A proline flanked by a cysteine and an aspartate marks an acidic loop of the target, a Kazal-like domain-containing protein from Bacteroidota. The binder is a nanobody, whose three variable loops are called CDR1, CDR2 and CDR3. No experiment underlies the structures or outcomes described here; all are computed predictions.

Target sequence: MHRTTLRLFLFLFVAMLCQASQCRKVQQPDDCLNPNPTKTDCPDFYAPVCGCDGKTYTNDCQARNAGVKSWTPGKCED

Starting nanobody: QVQLVESGGGLVQAGGSLRLSCAASGYISSIKYMGWFRQAPGKEREGVAAMYSSDDYTLYADSVKGRFTISRDKGKNTVYLQMDSLKPEDTATYYCAAKLYSTSTSKFGQWGQGTQVTVSS

Predicted starting complex, target first:
């Protein structure tokens, strides 16, 4: 395949993946969420985290209760 | 029905370490989880660390992760806060708090009187 043809395929592939602003929603990975999390009573303790699902949780206990498998410290950015 | 008494506060230089203790007395079997909070002058009280009485789940504020460690005695009547790599911004009154099984809220309803930690630069 010629380099010009490869660039066109890559451009079309990228455009198809991001042709709608919904790419984040459609590609929110299933591996982020455990559909059957073990739930516990969480302390009323503000230590916010941003889940891999793009949601802010009041603490990592709340994120785990919601089935979120990974998070970063702090609120999600707007 | 539960009393909490903090100890171990003091003056320490930046980079130093302190170990806080919180002794619980009374109906200690009623405690579901315990934690440490702190309040600096002119600031709101903030959570520092918490842990459950029945297992090893712990929770830390982002500002103290990797520097502070909460732990407990096997008897569940004393909780510790090991504070390492202390910074001047850690200066505050530190409070022990507990949430009892008897309440339906997640709020900490039992509080100690506080112990002062001062970190000099």
């Amino acid at each position: 395949m010629h380099r010009t043809t490869l660039r066109l395929f890559l451009f079309l592939f990228v455009a198809m993946l991001c042709q709608a602003s919904q790419c984040r929603k459609v590609q929110q990975p299933d591996d982020c969420l455990n559909p059957n999390p073990t739930k516990t009573d969480c302390p009323d303790f503000y230590a916010p985290v941003c889940g891999c699902d793009g949601k802010t949780y009041t603490n990592d206990c709340q994120a785990r209760n919601a089935g979120v498998k990974s998070w970063t410290p702090g609120k999600c950015e707007d | 029905q539960v009393q909490l008494v903090e100890s171990g506060g003091g003056l320490v230089q930046a980079g130093g370490s302190l170990r806080l203790s919180c002794a619980a007395s009374g109906y200690i079997s009623s405690i579901k989880y315990m934690g440490w909070f702190r309040q600096a002058p002119g600031k709101e009280r903030e959570g520092v660390a918490a842990m459950y009485s029945s297992d090893d789940y712990t929770l830390y504020a982002d500002s103290v992760k990797g520097r502070f460690t909460i732990s407990r005695d096997k008897g569940k009547n004393t909780v510790y806060l090991q504070m390492d790599s202390l910074k001047p911004e850690d200066t505050a009154t530190y409070y022990c708090a507990a949430k009892l099984y008897s309440t339906s809220t997640s709020k900490f309803g039992q509080w100690g009187q506080g112990t002062q930690v001062t970190v000099s630069s």

Numbering runs sequentially along each chain and follows no antibody scheme. Each candidate is made from, and compared with, the best design so far, called the template.

## Candidate 1: position 106

If the binder undergoes p.Ser106Asp, its complex with the target is predicted to form less readily. Neither version of this CDR3 residue can be assigned contacts, because neither design docks reliably. Repulsion between the added carboxylate and the target's acidic residues is possible, but unproven. The starting design remains the template.

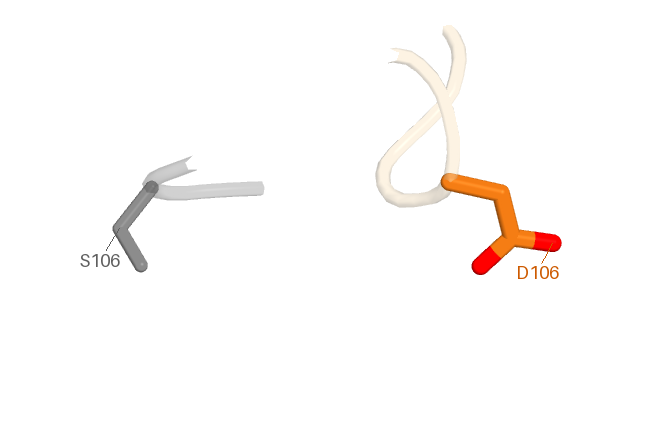
In p.Ser106Asp, with the old binder laid onto the new pose, the old side chain is gray and the new one orange, while target residues, blue in close-ups, lie too far away to appear. In every panel, a dashed line is a polar contact in that particular model; a bond that most other predictions lack is treated as absent in the text.

## Candidate 2: positions 102 and 106

Once p.Ser102Gly + p.Ser106Gly is introduced, the modelled interaction strengthens. A defined binding mode emerges, in which the binder's Gly106 backbone hydrogen-bonds to target Asp41 and to the backbone of target Asp44. Gly102 finds no consistent partner. Glycine may help CDR3 bend toward the target loop, although the two substitutions cannot be credited separately. Both enter the template.

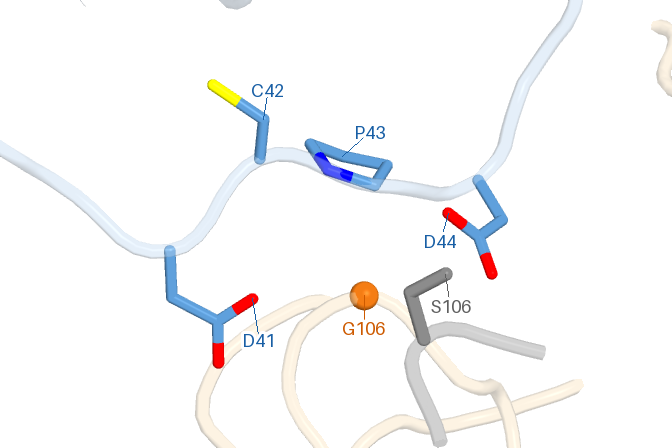
The p.Ser106Gly substitution is shown with target Asp41, Cys42, Pro43 and Asp44.

## Candidate 3: positions 101 and 104

With p.Tyr101Arg + p.Ser104Thr, the binder's predicted hold on the target is essentially unchanged. Neither CDR3 position makes lasting contact before or after, which probably explains why a positive charge gains nothing despite the acidic site. The template is kept.

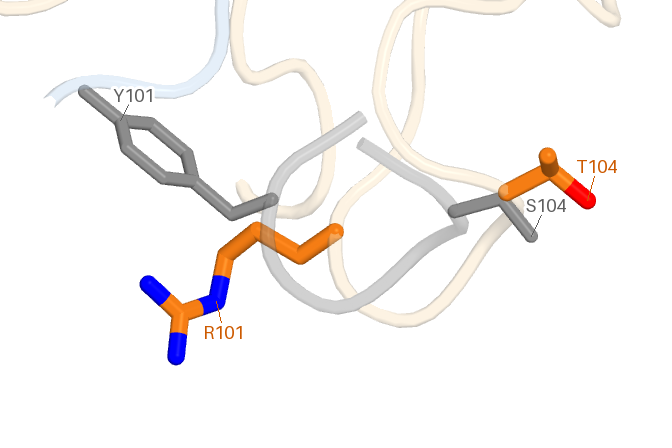
The p.Tyr101Arg + p.Ser104Thr pair is shown, with no target residue near enough to draw.

## Candidate 4: position 57

The substitution p.Tyr57Ser, compared with the template, is predicted to reduce affinity sharply. In CDR2, Tyr57 meets a target helix, hydrogen-bonding to Asp60 and the backbone of Cys61 while resting against that cysteine. With serine, no reliable binding mode remains. Serine keeps a hydroxyl, but presumably lacks the reach and packing surface that the ring supplies. Tyr57 stays.

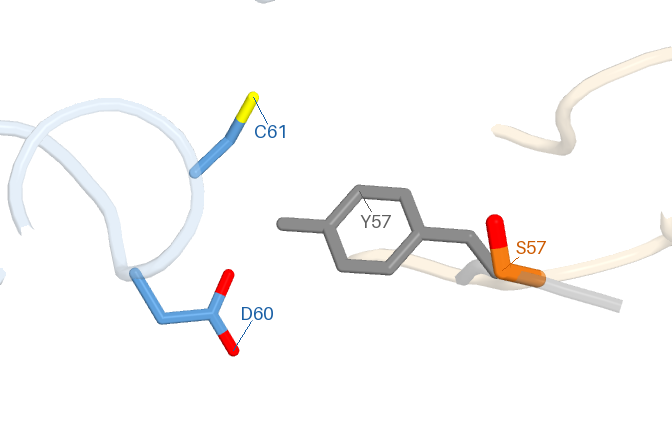
The p.Tyr57Ser variant is laid onto the earlier design's pose beside target Asp60 and Cys61.

## Candidate 5: positions 33 and 52

Given p.Tyr33Trp + p.Tyr52Asp, binding is expected to improve. Beforehand, both binder tyrosines lie against target Pro43. Tyr33 in CDR1 also touches and hydrogen-bonds to target Asp41, while Tyr52 in CDR2 bonds to that residue's backbone. Afterward, Trp33 supplies both the proline contact and the backbone bond, and Asp52 has no regular partner.

Elsewhere, binder Lys32 trades a salt bridge with target Asp41 for a hydrogen bond to Thr40, binder Lys99 reaches Pro43, and binder Tyr57 releases Cys61. One indole seems to do much of the work of two phenols, but neither substitution is tested alone. Both are carried forward.

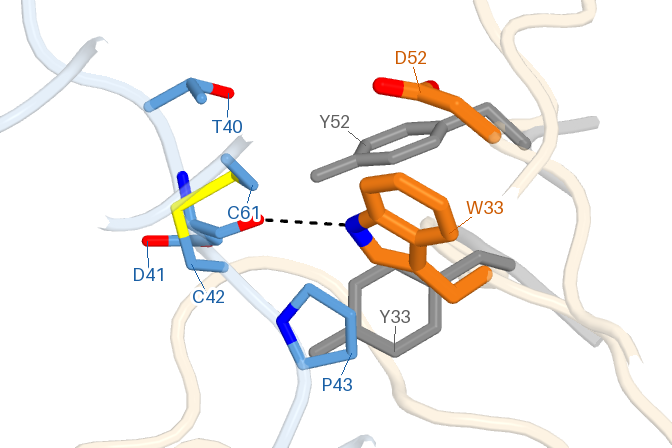
The p.Tyr33Trp + p.Tyr52Asp pair appears with target Thr40, Asp41, Cys42, Pro43 and Cys61.

## Candidate 6: positions 57 and 59

If the binder undergoes p.Tyr57Asn + p.Leu59Arg, the complex is predicted to form far less readily. In the template, Tyr57 hydrogen-bonds to target Asp60 and lies against Asp60 and Arg64, while Leu59 covers target Pro43, Phe45 and Asn59. The candidate cannot be placed with confidence. Losing the ring and putting a charge on a largely nonpolar patch could each be responsible. Neither substitution is kept.

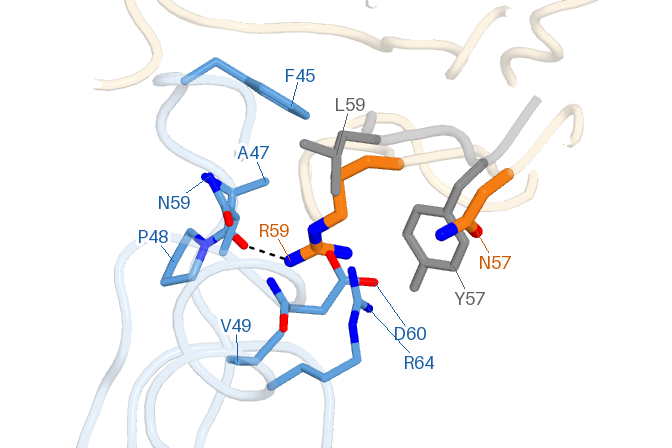
The p.Tyr57Asn + p.Leu59Arg pair appears among target residues including Phe45, Asn59, Asp60 and Arg64.

## Candidate 7: position 33

Once p.Trp33Lys is introduced, the computed interaction weakens greatly. The template's indole rests on target Pro43 and bonds to the Asp41 backbone, whereas the lysine variant has no dependable placement. A flexible, charged chain apparently cannot replace a flat face against proline, even with aspartates nearby. Trp33 stays.

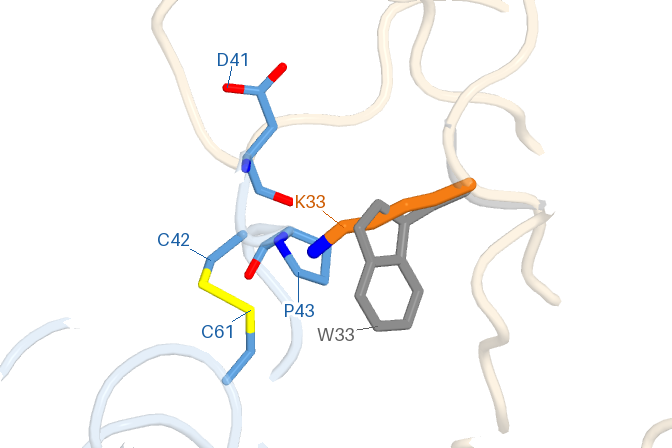
The p.Trp33Lys variant is laid onto the earlier design's pose beside target Asp41, Cys42, Pro43 and Cys61.

## Candidate 8: position 108

With p.Phe108Trp, the binder's predicted hold tightens. Phe108 in CDR3 touches only target Pro43. Tryptophan preserves that contact, extends onto target Asp44 and hydrogen-bonds to its backbone, while binder Leu59 gains contact with target Asp60. The larger ring and its NH donor, which phenylalanine lacks, plausibly suit this stretch of accessible main chain. Trp108 joins the template.

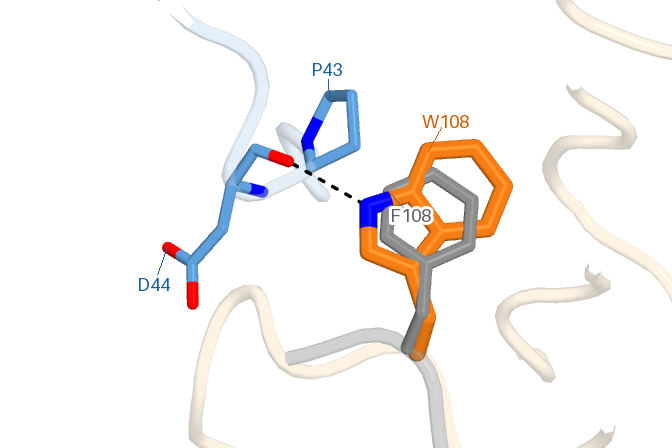
The p.Phe108Trp substitution is shown with target Pro43 and Asp44.

## Candidate 9: position 32

The substitution p.Lys32Leu, compared with the template, is predicted to reduce affinity. Lys32 in CDR1 hydrogen-bonds to target Thr40 and lies along Asp41, whereas leucine merely grazes Asp41. Neighbouring Trp33 also loses its bond to the Asp41 backbone and a contact with target Cys61. New contacts from binder Lys99 and Gly106 to Asp41 evidently do not compensate, suggesting that this polar edge prefers a long hydrogen-bond donor. Lys32 is retained.

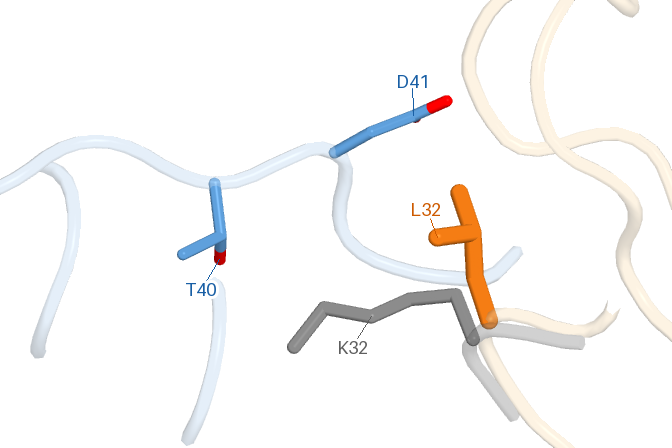
The p.Lys32Leu substitution is shown with target Thr40 and Asp41.

## Candidate 10: positions 102 and 108

Given p.Gly102Lys + p.Trp108Met, binding is expected to be greatly diminished. Binder position 102 only brushes target Asp41 in either form. Met108 still touches target Pro43 and bonds to Asp44 through its own backbone, but tryptophan's packing against Asp44 and its bond to that residue's backbone are gone. Binder Lys99 shifts from Pro43 to Asp41, and binder Lys107 settles against Asp44. Loss of the indole is a likely cause, though replacing glycine may also constrain CDR3. The template stands.

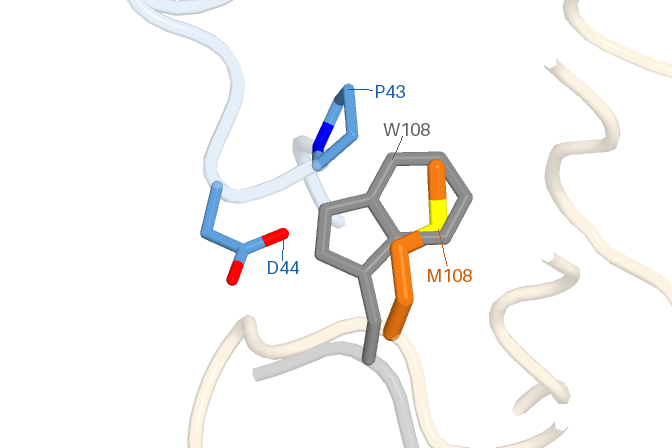
The p.Trp108Met substitution is shown with target Pro43 and Asp44.

## Candidate 11: positions 57 and 59

If the binder undergoes p.Tyr57His + p.Leu59Gly, the modelled complex forms much less readily. The template's two side chains together span target Pro43, Phe45, Asn59, Asp60 and Arg64, and without them no convincing arrangement is found. Histidine may fall short of tyrosine's bond to Asp60, and glycine offers none of leucine's nonpolar bulk. Both substitutions are discarded.

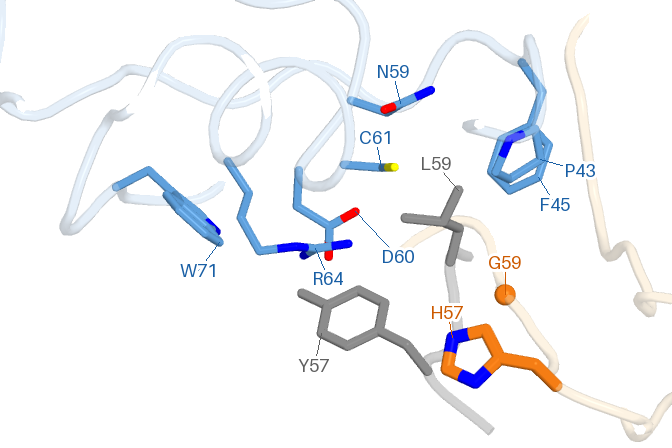
The p.Tyr57His + p.Leu59Gly pair appears among target residues including Pro43, Phe45, Asn59, Asp60 and Arg64.

## Candidate 12: positions 102 and 106

Once p.Gly102Asp + p.Gly106Trp is introduced, the predicted interaction weakens. Trp106 keeps the bond between its backbone and that of target Asp44, and even adds packing there. Asp102, like glycine, hardly reaches target Asp41. These contacts do not explain the decline, although reduced loop flexibility or charge repulsion might. Both glycines stay.

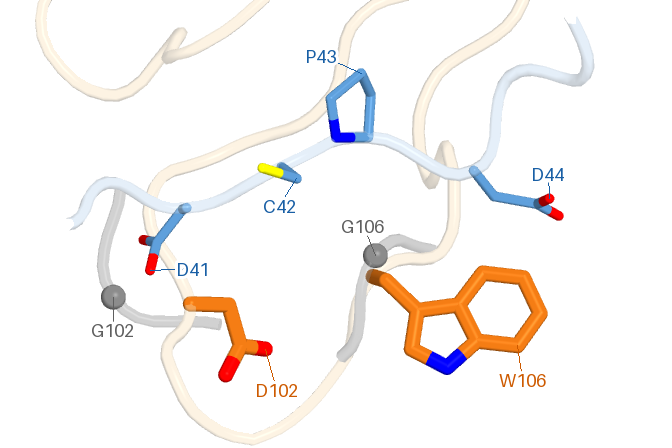
The p.Gly102Asp + p.Gly106Trp pair appears with target Asp41, Cys42, Pro43 and Asp44.

## Candidate 13: position 107

With p.Lys107His, the computed hold on the target is about the same. Either side chain only skims target Asp44, so this CDR3 position seems peripheral. Binder Lys99 gains contact with target Asp41, and the Gly106 backbone bonds to that of target Cys42, without evident benefit. The template keeps Lys107.

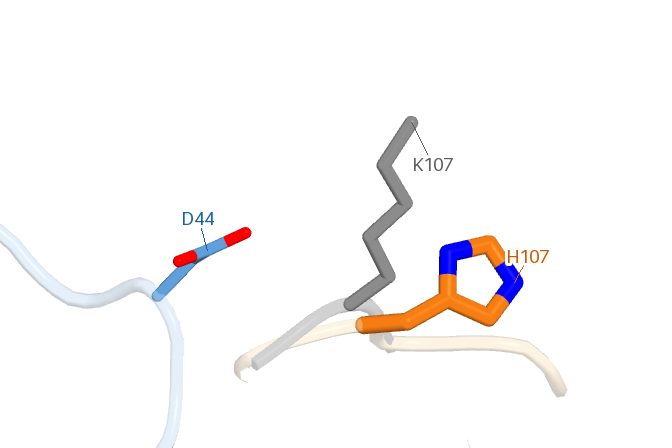
The p.Lys107His substitution is shown with target Asp44.

## Candidate 14: positions 33 and 55

The pair p.Trp33Val + p.Asp55Glu, compared with the template, is predicted to reduce affinity severely. Trp33 engages target Asp41, Pro43 and Cys61, whereas Asp55 in CDR2 scarcely meets target Arg64. The candidate has no trustworthy binding mode. Valine's small, branched surface is the likelier cause, but a contribution from glutamate cannot be excluded. Neither is adopted.

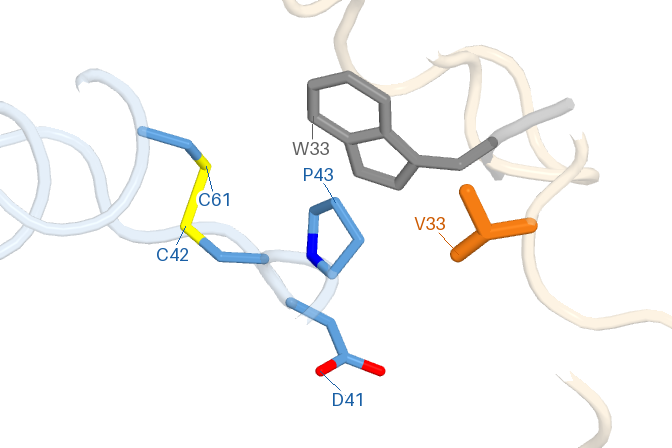
The p.Trp33Val substitution is shown with target Asp41, Cys42, Pro43 and Cys61.

## Candidate 15: position 33

Given p.Trp33Phe, binding is expected to be roughly unaltered. Phenylalanine stays against target Pro43 but gives up the Asp41 backbone bond and the Cys61 contact. Binder Tyr57 leaves target Arg64 and regains its bond and packing with Cys61, while binder Lys32 and Leu59 release target Thr40 and Asp60, respectively. Set beside lysine and valine, this result suggests that an aromatic face matters more here than the hydrogen bond. Trp33 remains in the template.

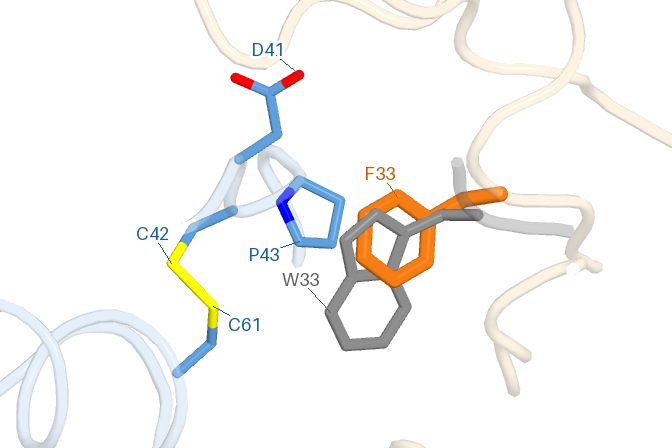
The p.Trp33Phe substitution is shown with target Asp41, Cys42, Pro43 and Cys61.

## Candidate 16: positions 59 and 100

If the binder undergoes p.Leu59Ile + p.Leu100Val, the complex is predicted to form less readily. Ile59 keeps leucine's contacts with target Phe45 and Asn59 but misses Pro43 and Asp60. Branching closer to the backbone may fit this surface less well. Position 100 in CDR3 has no persistent target contact in either form, though an indirect effect is possible. The template is kept.

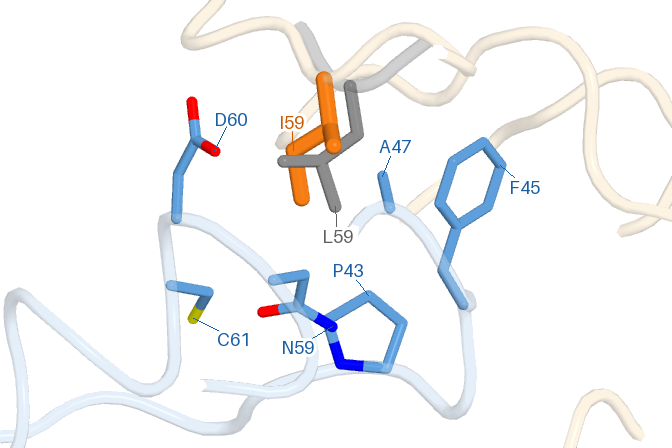
The p.Leu59Ile substitution appears among target residues including Pro43, Phe45, Asn59 and Asp60.

## The resulting interface

The best design overall is candidate 8, which carries p.Tyr33Trp + p.Tyr52Asp + p.Ser102Gly + p.Ser106Gly + p.Phe108Trp. Its predicted binding is far better than that of the starting design, although confidence in the modelled interface is only moderate.

Final nanobody: QVQLVESGGGLVQAGGSLRLSCAASGYISSIKWMGWFRQAPGKEREGVAAMDSSDDYTLYADSVKGRFTISRDKGKNTVYLQMDSLKPEDTATYYCAAKLYGTSTGKWGQWGQGTQVTVSS

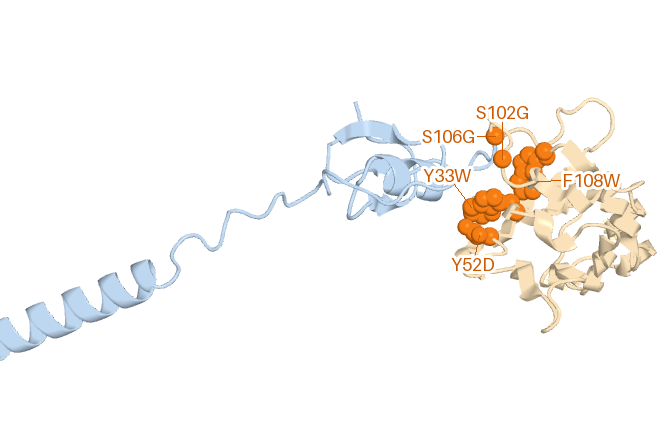
The whole final complex is shown with the target pale blue, the binder pale orange and the side chains that differ from the start as orange spheres.

The predictions favor a binder that surrounds target Pro43 and hydrogen-bonds to the backbone on either side. On the binder, this means an aromatic ring at 33, with tryptophan and phenylalanine about equal, tryptophan at 108 and lysine at 32 beside target Thr40. Glycines at 102 and 106 are favored as a pair. Toward the target helix, the preference is for tyrosine at 57 and probably leucine at 59, although the latter is never changed alone. Binder Ala50 touches target Phe45, and binder Lys99 touches Cys42 and Pro43, but neither is varied.

The same predictions argue against nonaromatic residues at 33 and probably 108, shorter side chains at 57, leucine at 32, and aspartate at 106. Added positive charge shows no benefit in any candidate that carries it: acidic as the site is, it appears to reward chiefly well-fitted rings and backbone hydrogen bonds.